# Reshaping a nanobody against a DUF3291 protein

A methionine sits in a surface loop of the target, between a leucine and a glutamate, offering a binder both greasy side chains and backbone for hydrogen bonds. The target is a DUF3291 domain-containing protein from the TACK group, and our binder is a nanobody. The structures here are predicted, and every verdict on binding is computed from them rather than measured.

Target sequence: MGAVACPITLAEVAWRSLMEFDRHREYLALATYLPRKSWWAILSFIRQTRAIQSQLESSNGLLGYSLRAQLLGKKAWTLSVWKDEAALADFVQKAPHADTMKGLRPQLTNARRFVRWKVAGSGVPPKWDEALRRIEEEGSGP

Starting nanobody: EVQLVESGGGVVQPGGSLRLSCVASRILSSSSAMAWYRQTPGNQRDWLATITSGGNANYADSVKGRFTVSRDNAKNTVYLQMNSLRPEDTALYYCRDMWNNYWGQGTLVTVSS

Predicted complex (target, then binder):
Amino acid sequence: MGAVACPITLAEVAWRSLMEFDRHREYLALATYLPRKSWWAILSFIRQTRAIQSQLESSNGLLGYSLRAQLLGKKAWTLSVWKDEAALADFVQKAPHADTMKGLRPQLTNARRFVRWKVAGSGVPPKWDEALRRIEEEGSGP
Amino acid sequence: EVQLVESGGGVVQPGGSLRLSCVASRILSSSSAMAWYRQTPGNQRDWLATITSGGNANYADSVKGRFTVSRDNAKNTVYLQMNSLRPEDTALYYCRDMWNNYWGQGTLVTVSS
Repeated sequence: MGAVACPITLAEVAWRSLMEFDRHREYLALATYLPRKSWWAILSFIRQTRAIQSQLESSNGLLGYSLRAQLLGKKAWTLSVWKDEAALADFVQKAPHADTMKGLRPQLTNARRFVRWKVAGSGVPPKWDEALRRIEEEGSGP
Repeated sequence: EVQLVESGGGVVQPGGSLRLSCVASRILSSSSAMAWYRQTPGNQRDWLATITSGGNANYADSVKGRFTVSRDNAKNTVYLQMNSLRPEDTALYYCRDMWNNYWGQGTLVTVSS
């Protein structure tokens, strides 16, 4: 008898490209890690995903985004690319306090993380493997 | 600098339809997404829909299935087709250029018997 570890099933919103971009221009990527205090219930998961999407869809300067979450787990992530520093700063400053996000914030742990980096247009969409690696590096510290 | 002018608002009975237009004063960036919002007195503007540069749209739950956004890049115009209108759809409707963060002046829609 051997135990077989079941892979954790991920739910994904595939990359939604909002704007065309210049392959040679530089843009700003943002990856966020949104750990929940308790397990995702199905109804709560749907509500939280819609809240995150509404906040993203109503943000200026967003080139595109993708979302991932553990279907039966506590982890969720966002990946997005922004026109410039002003657009990214506005989103980062506004999103935690938006009406669409008020129900989400109390359910998250203090282990929330975000990382940002520059990408060339030819590298959009960024790969999830790179985004997750950068998030792990931020959270691991020395 | 882009100026946006909404039009097509008016008075309509419940169950009726209206088509709003948003015309840009310059060629919209081919990469620009456009969005529609609405505002009732004393409230913040509510996001309704965003259409990508490629013409794919996403909608707020409150209007999904009733409203359709489309664009004609040759005319620098974005449209909002509103069907099955209800009294609670009464509002000032705005378009927004999501690349340059410009707003139109709004067009009033009144849904009443």

Numbering runs sequentially along each chain, with no antibody scheme. Every swap is in the binder. Each mutant is built on the incumbent, the best design so far, and its swaps are kept only if it is predicted to do better.

## M98A

M98, in CDR3, lies against target S58 and S59 and makes a backbone hydrogen bond with target G61. Given M98A, the model expects greatly diminished binding, and it cannot place the binder reliably. Alanine could still make the backbone bond, so the lost side-chain packing is the likely cause.

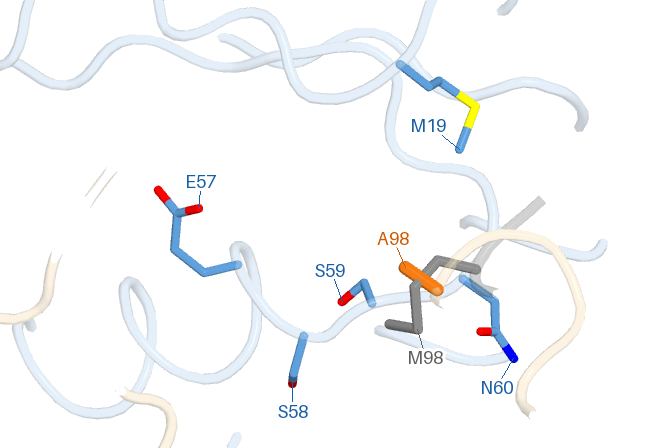
M98A near target M19, E57, S58, S59 and N60, with the old side chain gray, the new one orange and target residues blue. Dashes in these pictures mark polar contacts in a single prediction; the text goes by what most predictions agree on, which may be fewer bonds.

## S32I + W99Q

S32, in CDR1, grazes target M19. W99, in CDR3, rests against target M19, L63 and K83, and its backbone bonds to K83. The binder carrying S32I + W99Q is predicted to fall far short of the incumbent, with no dependable pose. Glutamine probably covers this greasy patch poorly, though S32I may share the blame.

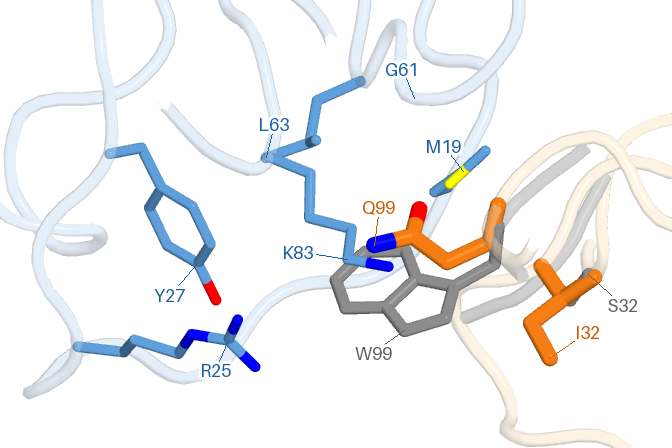
S32I + W99Q laid onto the earlier pose, near target M19, L63 and K83.

## T50K + W99E

T50, in CDR2, hydrogen-bonds to the backbone of target E57, while W99 covers the patch around target M19. With T50K + W99E in place, predicted binding is much weaker and the placement uncertain. Lysine may be too long for threonine's close bond, and glutamate brings charge to nonpolar side chains. Either could be enough.

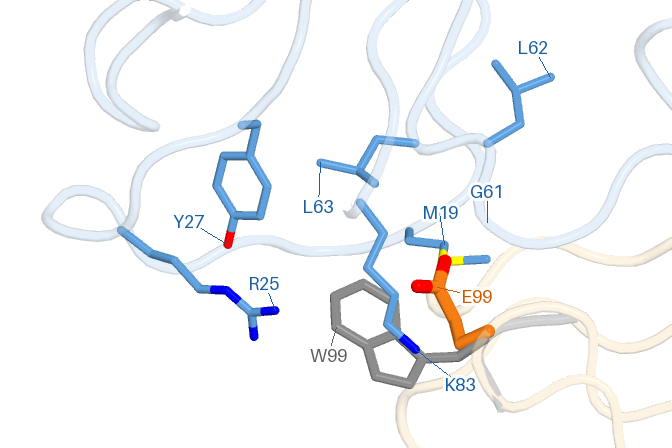
W99E laid onto the earlier pose, near target M19, L63 and K83.

## S30E + T50A

S30, in CDR1, only brushes target E20, and T50 offers its hydroxyl to the target's E57 backbone. If we introduce S30E + T50A, we see far looser binding in the model and no settled complex. Removing the hydroxyl could explain this, as could placing one glutamate near another.

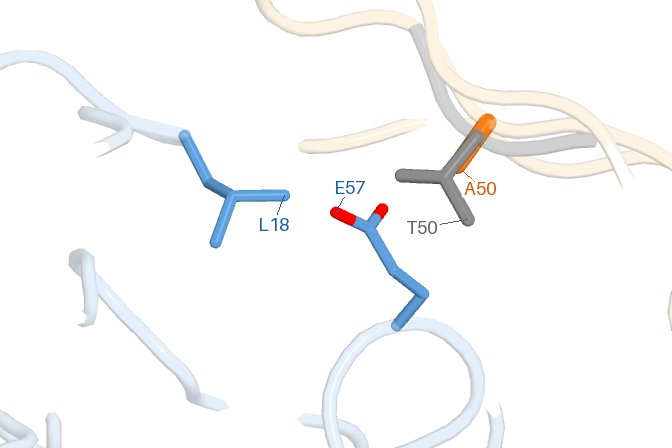
T50A laid onto the earlier pose, near target L18 and E57.

## S32A

This swap removes the hydroxyl from S32, which has only a glancing contact with target M19. Given S32A, the model expects diminished binding and finds no trustworthy pose. So faint a contact does not explain the loss; the serine may help shape CDR1.

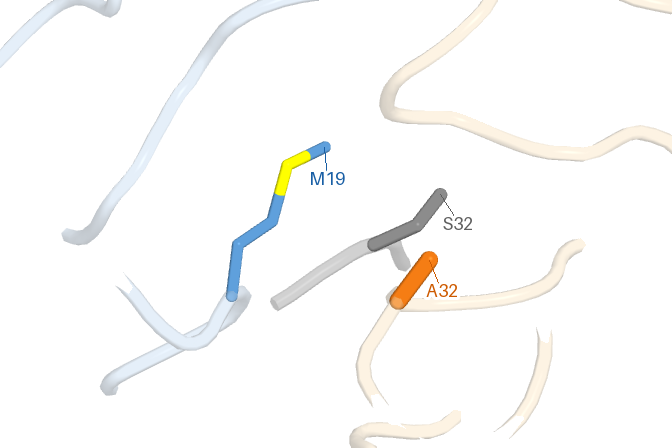
S32A beside target M19.

## A57V

A57, in CDR2, just reaches target R16. The binder carrying A57V is predicted to outperform the incumbent by a wide margin, and becomes the new incumbent.

Valine still only grazes R16, but nearby, binder S53 gains a hydrogen bond to the backbone of target L18. Valine favors an extended backbone, so it may steady CDR2 against the target loop.

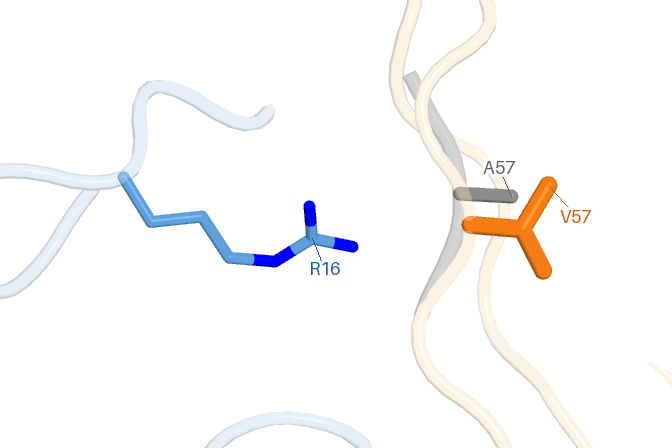
A57V beside target R16.

## S53I

S53, in CDR2, bonds to the backbone of target L18 through both its own backbone and its hydroxyl. With S53I in place, predicted binding is much weaker. The binder adopts a different pose, where the isoleucine has no lasting target contact. The missing hydroxyl may matter, or a side chain that branches close to the backbone may fit badly.

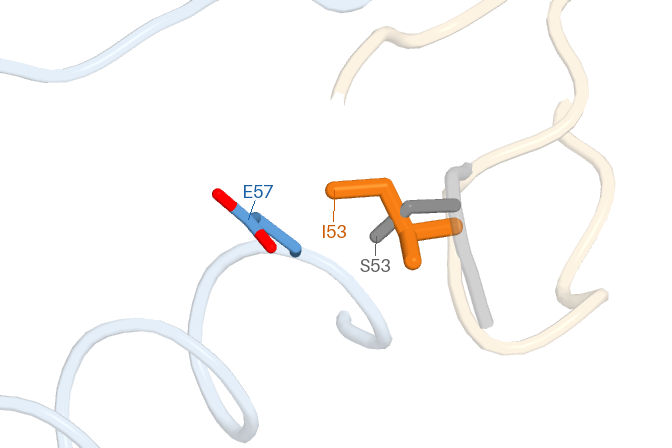
S53I near target E57, with the old binder laid onto the new pose.

## S31L + M98T

S31, in CDR1, pairs backbone to backbone with target E20, and M98 lies along target S58 and S59. If we introduce S31L + M98T, the model shows far looser binding and no reliable docking. Shortening M98 again plausibly costs packing, although leucine could also disturb CDR1.

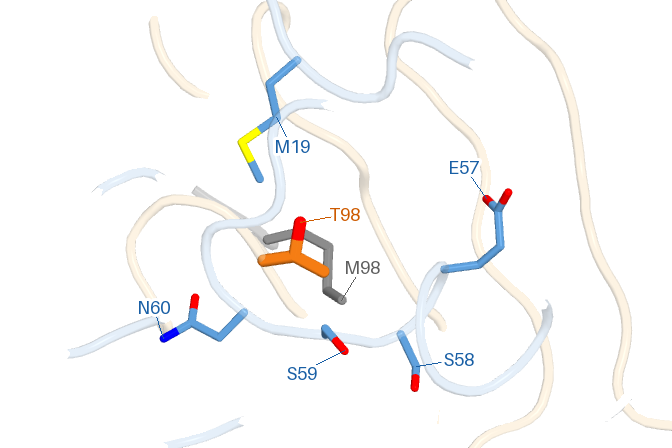
M98T near target M19, E57, S58, S59 and N60.

## T50N + M98Y

In the incumbent, T50 touches target E57 and bonds to its backbone, while its own backbone bonds to target R16. M98 still meets target S58, S59 and G61. Given T50N + M98Y, the model expects sharply diminished binding, with the pose unresolved. Asparagine has different bonding geometry, and a rigid ring may not fit where flexible methionine does. We cannot separate the effects.

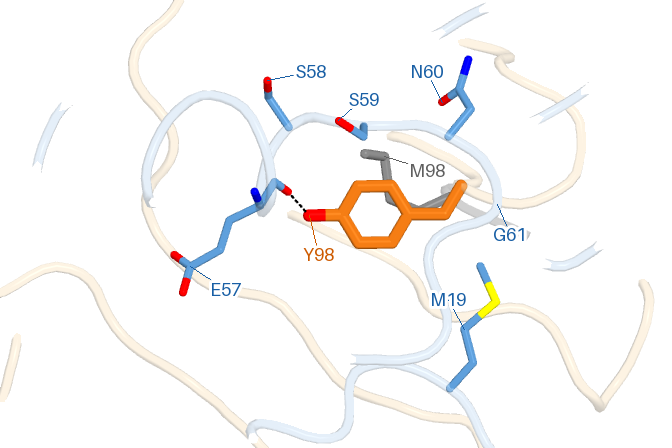
M98Y near target M19, E57, S58, S59, N60 and G61.

## T52I

T52, in CDR2, nestles against target L18. The binder carrying T52I is predicted to underperform the incumbent badly, and has no convincing placement. Isoleucine suits leucine chemically, so the likely trouble is extra bulk where the loops come close, or the loss of the hydroxyl.

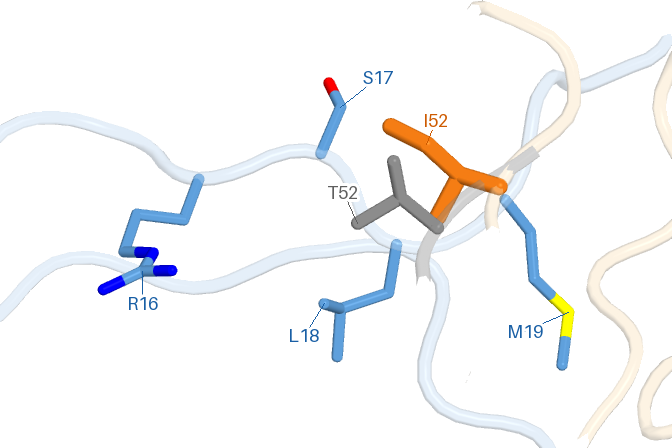
T52I near target R16, S17, L18 and M19.

## T52A + N56S

T52 touches target L18, and N56, also in CDR2, skims target R16. With T52A + N56S in place, predicted binding is stronger, and this mutant becomes the incumbent.

Alanine keeps the L18 contact, while S56 hydrogen-bonds to R16 through both backbone and side chain. Smaller residues may let the loops sit closer, though neither swap can take sole credit. Position 52 evidently can manage without a hydroxyl, which points to bulk as the problem with T52I.

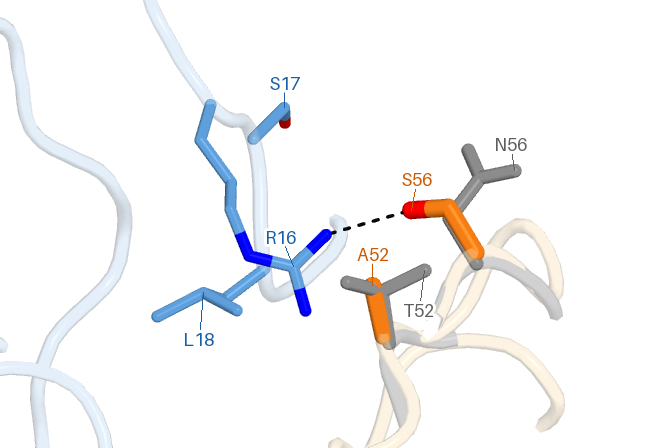
T52A + N56S near target R16, S17 and L18.

## S31H + R96Y

S31 leans on target E20 and pairs with its backbone. R96, in CDR3, bonds to the backbone of target S58. If we introduce S31H + R96Y, modelled binding is far looser and the pose doubtful. Tyrosine may be unable to reproduce arginine's bond, and histidine may crowd E20.

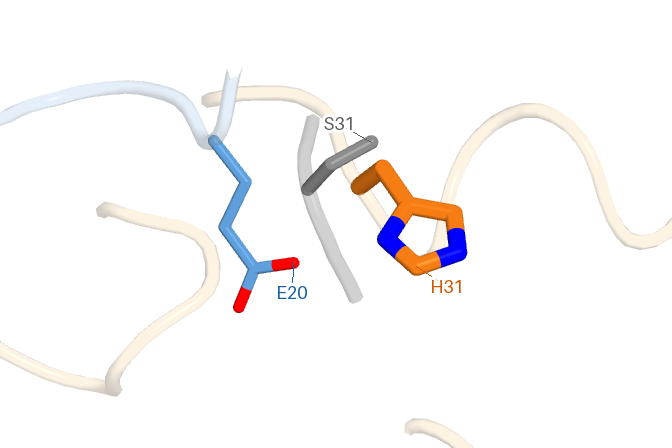
S31H laid onto the earlier pose, beside target E20.

## S53K + N101G

S53 bonds to the target's L18 backbone, and N101, in CDR3, rests against target N60. Given S53K + N101G, the model expects essentially unaltered binding, so the incumbent stays.

Lysine keeps the backbone pairing and lies along target L18 and E20, while glycine hardly reaches N60. Gains and losses may cancel. The hydroxyl at 53 therefore looks replaceable, suggesting that isoleucine's branched shape was its drawback.

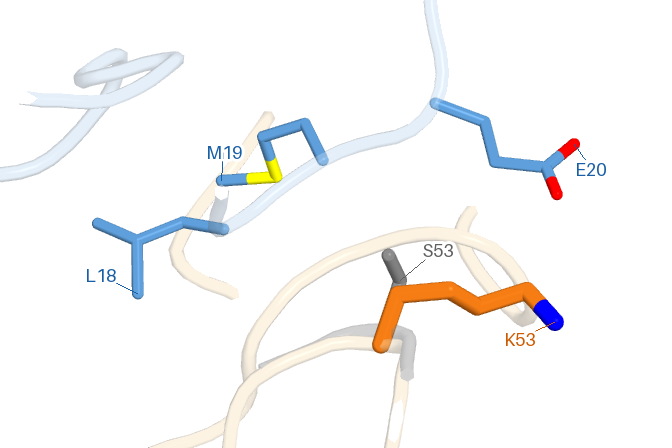
S53K near target L18, M19 and E20.

## S30V + N101D

S30 now has no persistent target contact, and N101 touches target N60. The binder carrying S30V + N101D is predicted to trail the incumbent by far, without a credible pose. Since glycine at 101 was tolerated alongside S53K, lost packing is an unlikely explanation. The new charge or an altered CDR1 may be responsible.

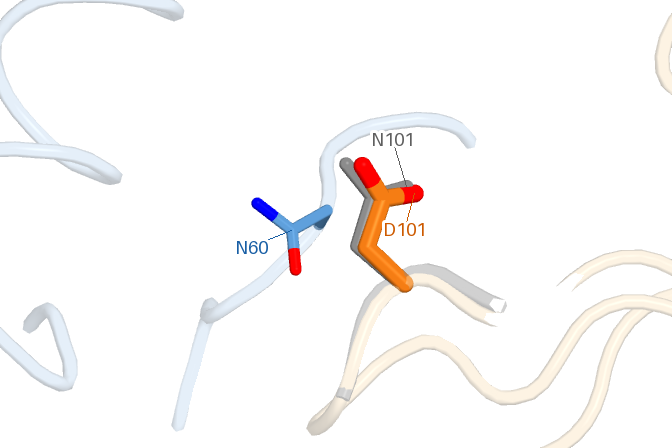
N101D laid onto the earlier pose, beside target N60.

## R96P

R96 reaches from the base of CDR3 to the backbone of target S58. With R96P in place, predicted binding is much weaker, and no pose is well supported. Proline cannot donate that hydrogen bond and probably also distorts the strand leading into CDR3.

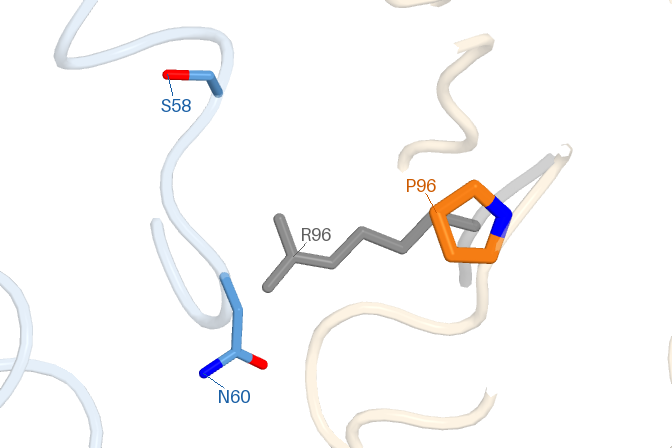
R96P laid onto the earlier pose, near target S58 and N60.

## A33L + V57I

A33, in CDR1, fits against target L18 and M19, while V57 grazes target R16. If we introduce A33L + V57I, we see far looser predicted binding. The binder shifts, with L33 meeting target D129 and I57 making no stable contact. Leucine probably overfills the original site, though V57I may contribute.

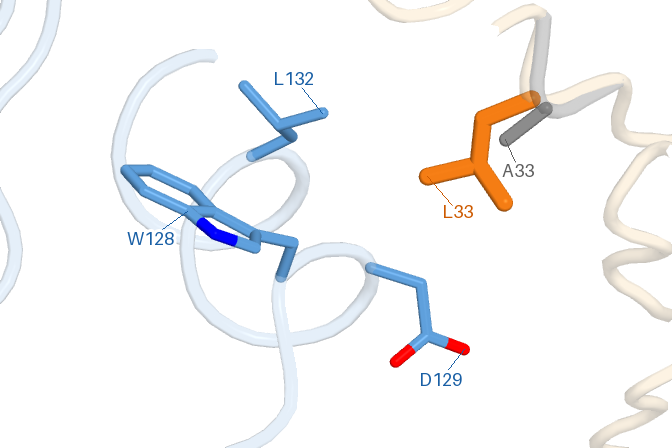
A33L near target W128, D129 and L132, with the old binder laid onto the new pose.

## A33I + A52P

Both alanines touch target L18, and A33 also meets target M19. Given A33I + A52P, the model expects greatly diminished binding and cannot settle on a pose. Isoleucine may crowd the target loop, and proline may bend CDR2 out of register.

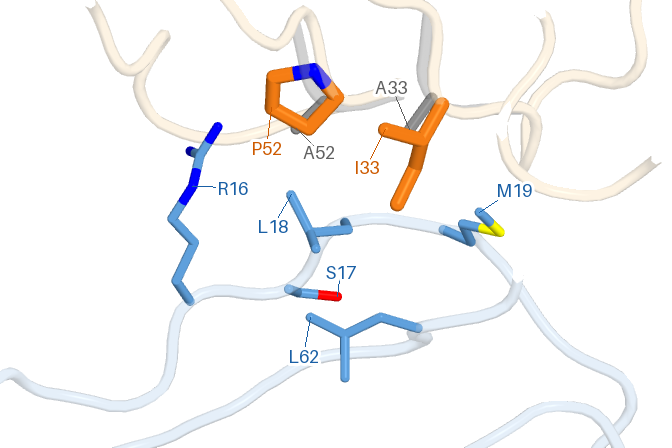
A33I + A52P laid onto the earlier pose, near target R16, S17, L18, M19 and L62.

## What this target wants

The best design carries T52A + N56S + A57V. It is predicted to bind far better than the starting nanobody, with a confidently modelled interface.

Final nanobody: EVQLVESGGGVVQPGGSLRLSCVASRILSSSSAMAWYRQTPGNQRDWLATIASGGSVNYADSVKGRFTVSRDNAKNTVYLQMNSLRPEDTALYYCRDMWNNYWGQGTLVTVSS

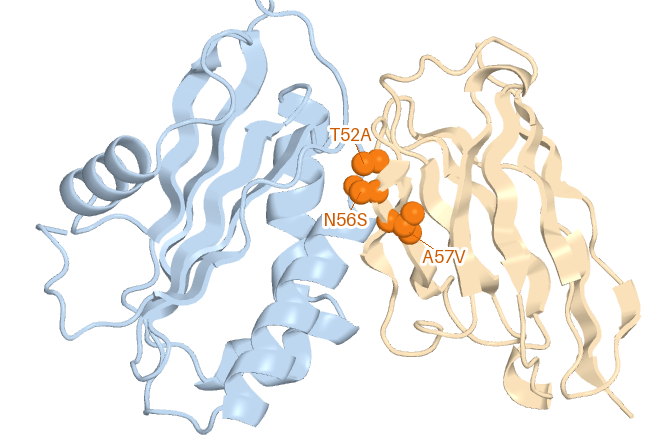
The final complex, with the target pale blue, the binder pale orange and the changed side chains as orange spheres.

Along the target loop from R16 to E20, the predictions favor close backbone pairing and compact binder side chains: alanine at 33 and 52, and serine at 31, 32 and 56. Valine is favored at 57, apparently through an indirect effect. Position 53 accepts serine, or lysine when paired with N101G.

Around target E57 to G61, they favor keeping the binder's T50 and R96 as hydrogen-bond donors and M98 for flexible packing. Binder W99 supplies a broad aromatic face for target M19, L63 and K83, although it and T50 were only changed alongside other swaps.

Other binder contacts went untested: Y37 bonds to the target's S58 backbone, W47 lies against the target helix, N58 bonds to target E57 and Y65, and D61 forms a salt bridge with target R50.

The predictions argue against isoleucine at 52 or 53, shortening M98, and proline at 96. Less certainly, because the swaps came in pairs, they discourage bulk at 31 or 33, polar replacements for W99, and aspartate at 101.